Biochemist: The target is a RinA-family phage transcriptional activator from Desulfosporosinus.

Target sequence: MQTIRRLNQYPEDKKRLCILTAQLEREQPKLTAGYSLTPGGDKISDQTGGIAAKRWETSQEIKECTLRIEEIDIILAGFEEDEKKLIELRYFSKHNYDWWVAEQVNLSLRTYYRVRDELVAEAAVLLGLYRRDQVRA

Starting nanobody, numbered sequentially: QVQLQESGGGLVQPGGSLRLSCAASGSTSGINLMGWYRQAPGKQRELVAAIGILGRTVYADSVKGRFTISRDNAKNTVYLQMNSLKPEDTAVYYCTAMLLFDISNYWGQGTQVTVSS

Structure prediction before any mutation:
């Protein structure tokens, strides 16, 4: 299911954003902003151009990653705190079985499945709203 | 800890306009999503509009074209310009914010918007 795949990707997107942000900090032109005169023969324009292109690529990936996180944030903002806990335990954490999650949220297994399915259905509706606002085929 | 303070609600005639504001204070670094939800008596809370840190927006179908969300990241403030108001827009409007690394969100106290003749 596409919605479940998007939920499962959310924690990885957050990790990716942290990695990309740290990458952009390392690619700062502090050493190149007036000190590209290092003996060793490298051309100044090649170093400066290479750093600028890498920073542009990193910043584009940051924007893409931020957009994917925002789609899920909009969904989560509409849920009650215990509903968010259900989603977190089931989809944002690895290796959790439905019966264990049901215990953690104090629901019978039957009620748990109904609530889980209702939350995923609501998420799919909200994700559809977000995509209609951003992209039109 | 983030505190959200709403303002700008009130009573307005159909076809009128209101501008809601919500200022975030406290530990505001890392606020990612800001937005507005509303709840009418006896109804479920529903999304009105949301805006991300990069300025991308989403609107509920019922308000699209009439409401505009914007944000001032330097002031950690979100705005909702509500035009062509209808009686169906009558509700308590709640500001919300989410931090990047927390799935819990913060809520304001709500501000009443009443659209009536």
């Amino acid at each position: 299911m596409q919605t479940i795949r998007r939920l499962n990707q959310y924690p990885e997107d957050k990790k990716r954003l942290c990695i990309l942000t740290a990458q952009l900090e390392r690619e700062q032109p502090k050493l190149t902003a007036g000190y590209s005169l290092t003996p060793g023969g490298d051309k100044i324009s090649d170093q400066t151009g290479g750093i600028a292109a890498k920073r542009w690529e990193t910043s584009q990936e940051i924007k893409e990653c931020t957009l994917r996180i925002e789609e899920i944030d909009i969904i989560l903002a509409g849920f009650e705190e215990d509903e968010k806990k259900l989603i977190e335990l089931r989809y944002f954490s690895k290796h959790n079985y439905d019966w264990w999650v049901a215990e953690q949220v104090n629901l019978s297994l039957r009620t748990y499945y109904r609530v889980r399915d209702e939350l995923v259905a609501e998420a799919a509706v909200l994700l559809g709203l977000y995509r209609r606002d951003q992209v039109r085929a | 800890q983030v505190q959200l303070q709403e303002s700008g609600g009130g009573l307005v005639q159909p076809g009128g306009s209101l501008r809601l504001s919500c200022a975030a204070s406290g530990s505001t670094s890392g606020i990612n999503l800001m937005g507005w939800y509303r709840q009418a008596p006896g109804k479920q809370r529903e999304l009105v509009a949301a805006i991300g840190i990069l300025g991308r927006t989403v609107y509920a179908d019922s308000v699209k074209g009439r409401f505009t969300i914007s944000r001032d990241n330097a002031k950690n403030t979100v705005y909702l310009q509500m035009n062509s108001l209808k009686p169906e827009d009558t509700a308590v409007y709640y500001c919300t914010a989410m931090l990047l690394f927390d799935i819990s969100n913060y809520w304001g106290q709500g501000t009443q918007v009443t659209v009536s003749s």

Structural biologist: All structures and binding effects here are computed predictions, not measurements.

Biochemist: Should R56E, L100M and I103L in the nanobody be avoided?

Structural biologist: Yes, predicted binding drops sharply. In the reference, CDR2's R56 touches target L67, while CDR3's L100 and I103 rest against target L17 and L76, respectively. The mutant has no reliable placement, so its contacts cannot explain the loss.

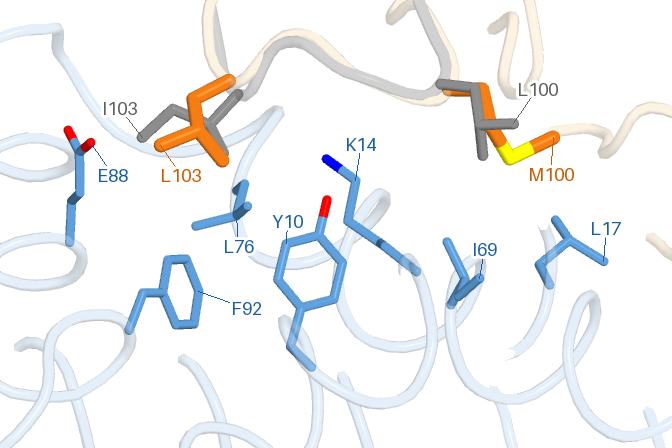
I103L and L100M near target L17, I69 and L76, with old side chains gray, new ones orange and target residues blue. Here and below, any dashes link polar atoms that lie close in one sampled model; only those that persist from model to model count as bonds in the text.

Biochemist: Would G52P with Y59F strengthen the grip?

Structural biologist: No, the predicted grip weakens. P52 settles against target E70, and the neighboring CDR2 backbone gains hydrogen bonds to it. However, position 59 loses its backbone hydrogen bond to target D133, which may outweigh those gains.

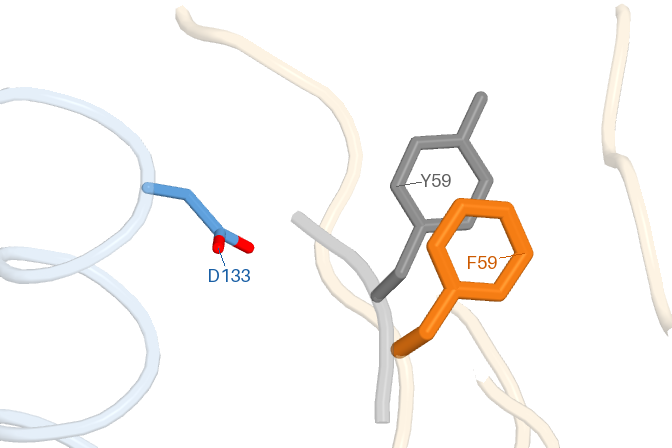
Y59F beside target D133.

Biochemist: With L33A, I53L and R56G, would the complex be more or less stable?

Structural biologist: Less stable, by prediction. L53 keeps the backbone bond to target E70, but CDR1's smaller A33 only grazes target D73 and I74, and G56 gives up target L67. Lost packing is a plausible cause.

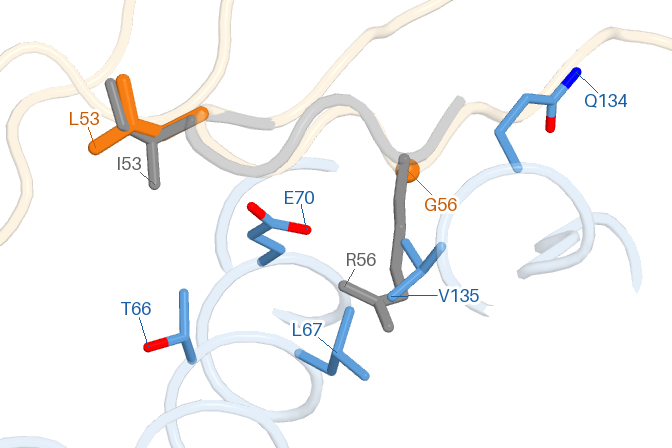
R56G and I53L near target T66, L67 and E70.

Biochemist: Rate L33R, I53E and Y59K: helps, hurts or neutral?

Structural biologist: The combination is predicted to hurt badly, leaving no dependable pose. Charges replace L33, which contacts target I74, and I53 and Y59, whose backbones bond to target E70 and D133. Glutamate near E70 might be repelled.

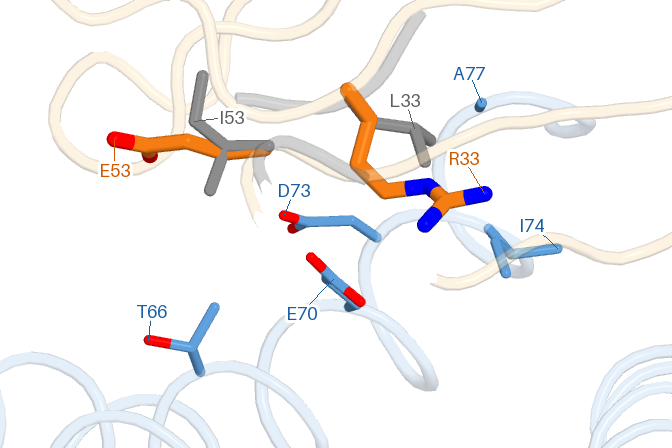
L33R and I53E overlaid on the reference pose near target E70, D73 and I74.

Biochemist: Does M98F with L100S weaken the interaction?

Structural biologist: Yes, the modelled interaction is far weaker. In the reference, CDR3's M98 lies against target D73 and A77, and L100 against target L17 and I69. The mutant's placement is too uncertain to say what replaces those contacts.

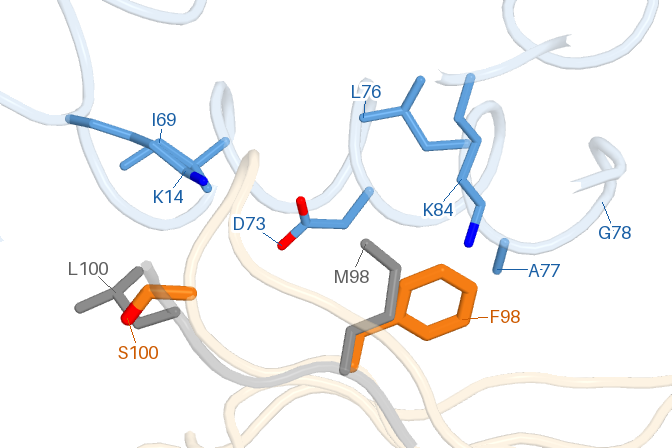
M98F and L100S overlaid on the reference pose near target I69, D73 and A77.

Biochemist: What is the expected outcome of N32S, L54I and F101I?

Structural biologist: Binding is likely much impaired. The reference's N32 hydrogen-bonds to target D73, L54 meets target K63 and T66, and F101 meets target C18. With all three loops altered and no trustworthy pose, the cause stays open.

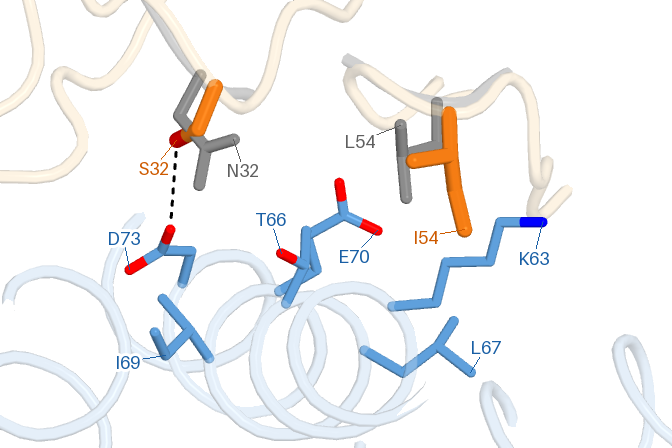
L54I and N32S near target K63, T66 and D73.

Biochemist: Should V58L with I103W be avoided?

Structural biologist: Yes, predicted binding falls steeply, with no clear docking. V58 normally fits against target I74, Y130 and D133, and I103 against target L76, K84 and E88. Larger side chains may crowd either site.

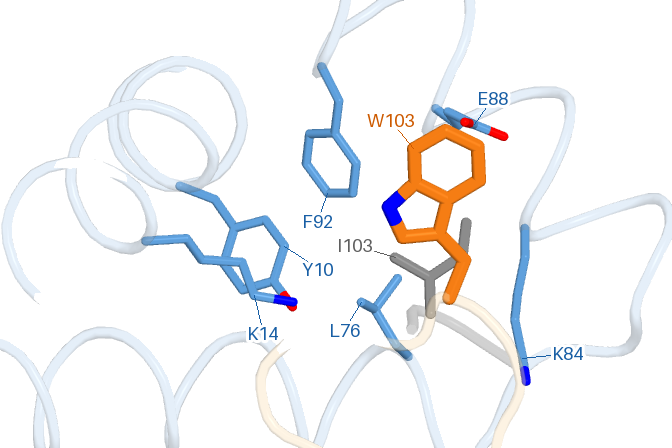
I103W near target L76, K84 and E88.

Biochemist: Would G52P with R56G strengthen the grip?

Structural biologist: Yes, predicted binding strengthens, making this the reference. P52 presses against target E70, which gains backbone hydrogen bonds from binder L54 and G55. G56 trades target L67 for a backbone bond to target Q134. Rigid proline and flexible glycine may shape CDR2 together, as each fared worse with other partners.

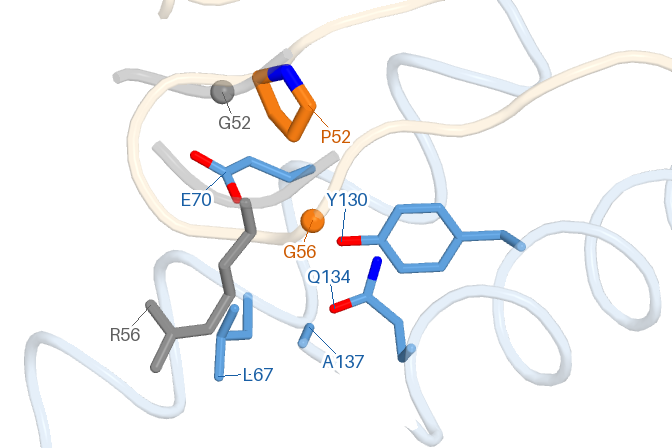
R56G and G52P near target L67, E70 and Q134.

Biochemist: Would N32D, Y59I and M98S make the complex more or less stable?

Structural biologist: Much less stable, the prediction says. D32 replaces a hydrogen bond to target D73 with a nearby like charge, probably a repulsive one. S98 loses methionine's contact with target A77, and I59 has no lasting contact.

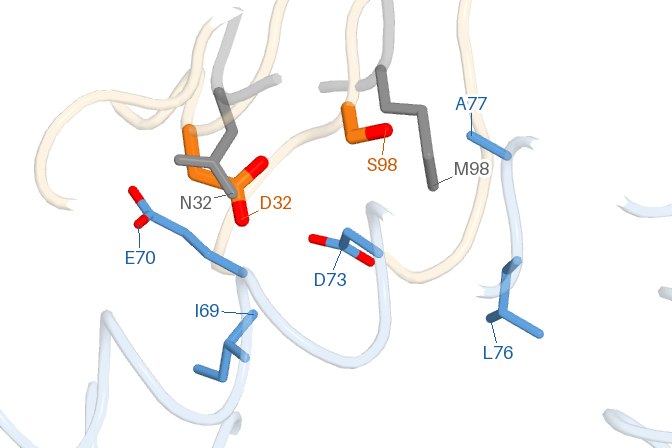
N32D and M98S near target E70, D73 and A77.

Biochemist: How do you rate G55S with M98F?

Structural biologist: They hurt predicted binding greatly, although the local contacts look good. S55 adds hydrogen bonds to target E70 and Y130, and F98 reaches target L76. Elsewhere, binder L100 and S104 lose bonds to target K14 and E81, hinting that CDR3 accommodates the pair poorly.

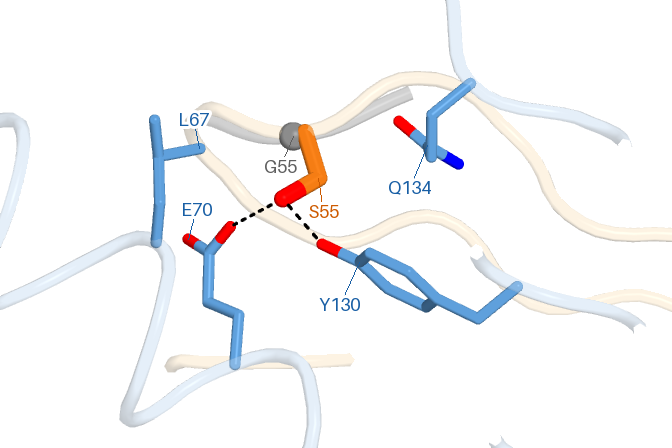
G55S near target E70 and Y130.

Biochemist: Do G55S, M98F and L100S together weaken the interaction?

Structural biologist: No, the modelled interaction tightens, and this becomes the reference. S55 and F98 make the same contacts as in the previous mutant, so L100S makes the difference. Serine gives up target L17 but keeps the backbone bond to target K14 and adds a hydrogen bond to target D73. A small polar residue may suit F98's neighborhood better, though that pair fared badly without the CDR2 mutations.

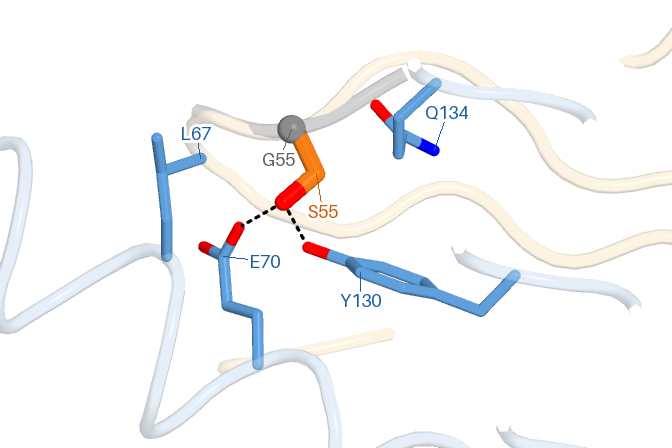
G55S among target L67, E70, Y130 and Q134.

Biochemist: What do you expect from F98K, S100L and N105D?

Structural biologist: Likely impaired binding, with a shifted pose. K98 loses target L76 and A77 and sits near the like-charged target K84. L100 regains target L17 but drops the bond to target D73. D105 forms a salt bridge with that K84, apparently too little compensation, while losing bonds to the target backbone.

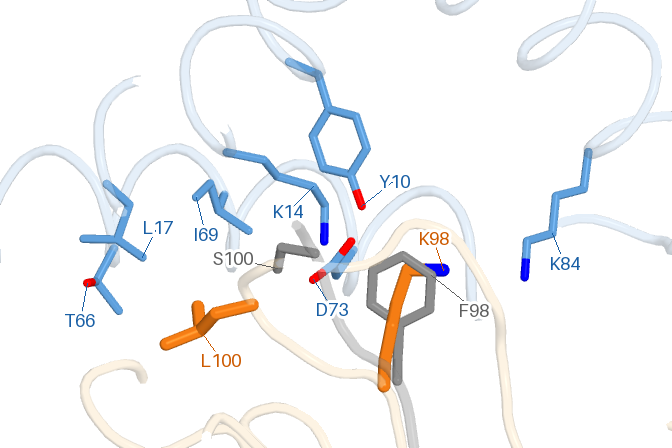
S100L and F98K near target L17, D73 and K84, with the reference overlaid on the new pose.

Biochemist: Should we avoid F101W with N105D?

Structural biologist: Yes, predicted binding drops heavily, without a credible pose. F101 only brushes target K14, whereas N105 bonds to target K84 and the backbone of target A77 and F79. Aspartate cannot donate hydrogen bonds as asparagine does, but tryptophan could also be responsible.

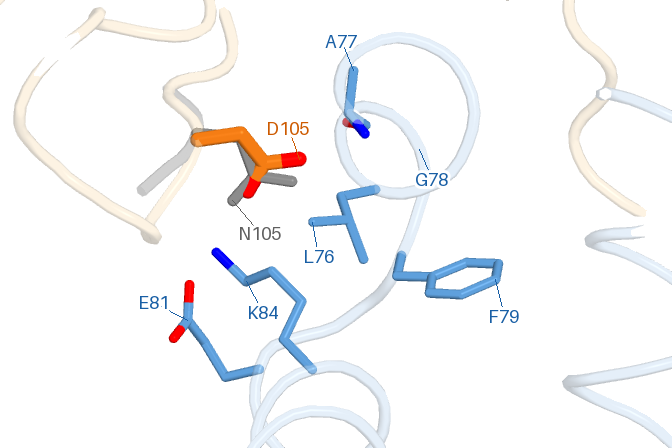
N105D overlaid on the reference pose near target A77, F79 and K84.

Biochemist: Would F98W, S100F and I103Y strengthen the grip?

Structural biologist: No, the modelled grip is far weaker. W98 adds a hydrogen bond to target D73, but F100 swaps its bonds to target K14 and D73 for nonpolar contacts. Y103 loses target E88 and the backbone bond to target K84. The added bulk may displace CDR3's polar anchors.

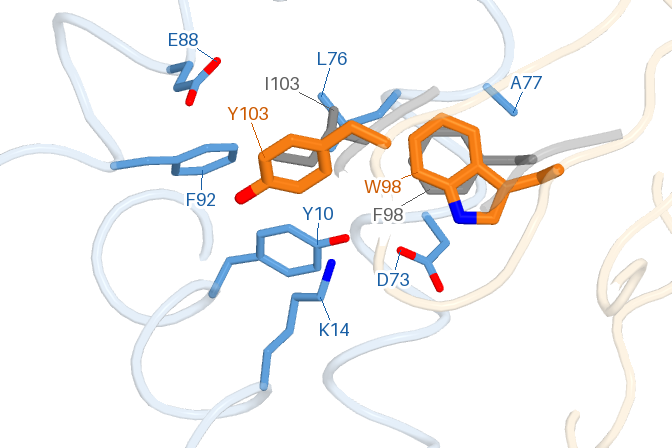
I103Y and F98W near target Y10, D73, L76 and F92.

Biochemist: With S55H and Y59F, is the complex more or less stable?

Structural biologist: Predicted to be far less stable, and its arrangement is uncertain. Histidine may not fit where S55 bonds to target E70 and Y130. Y59, whose backbone bonds to target D133, changes too, so neither mutation takes sole blame.

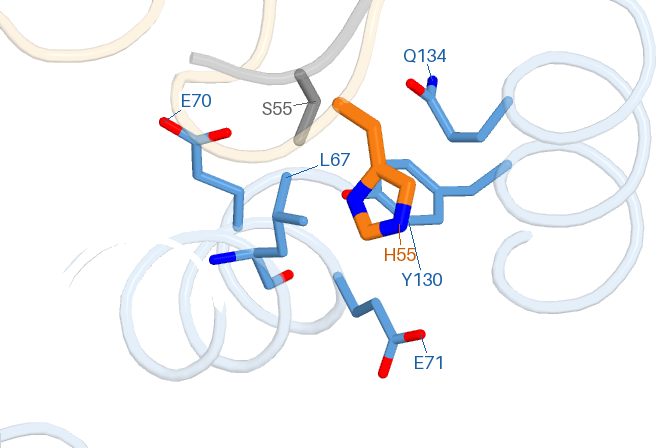
S55H overlaid on the reference pose near target E70 and Y130.

Biochemist: Which design is best overall?

Structural biologist: The one carrying G52P, G55S, R56G, M98F and L100S. Its predicted binding is far better than the starting nanobody's, and its interface is confidently modelled.

Final sequence: QVQLQESGGGLVQPGGSLRLSCAASGSTSGINLMGWYRQAPGKQRELVAAIPILSGTVYADSVKGRFTISRDNAKNTVYLQMNSLKPEDTAVYYCTAFLSFDISNYWGQGTQVTVSS

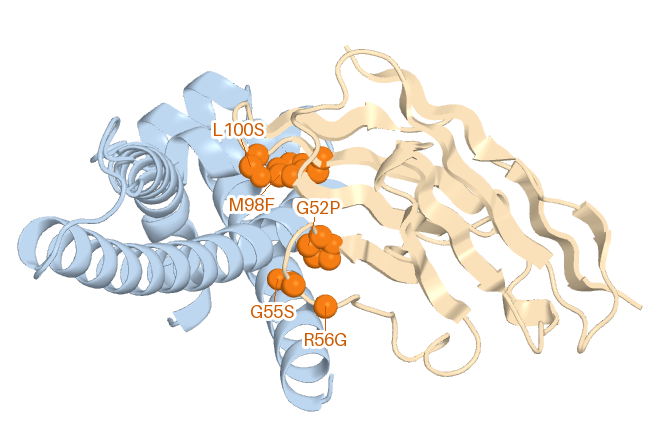
The final complex, with the target pale blue, the binder pale orange and mutated side chains as orange spheres.

Biochemist: What does this target want from a binder?

Structural biologist: The predictions favor a CDR2 that surrounds target E70 with hydrogen bonds, with proline at 52, serine at 55 also reaching target Y130, and glycine at 56. In CDR3, they favor phenylalanine at 98 against target L76 and A77, paired with a small polar residue at 100 for target D73. These gains appear only in combination.

The best model also retains nonpolar L33, L54, V58 and I103, hydrogen bonding by Y59 and N105, and framework salt bridges from R45, D61 and K64 to target E80, R132 and D133, respectively. Judging from combined mutations, the predictions disfavor acidic residues near target E70 or D73, lysine near target K84, and large rings at binder positions 55, 100 or 103.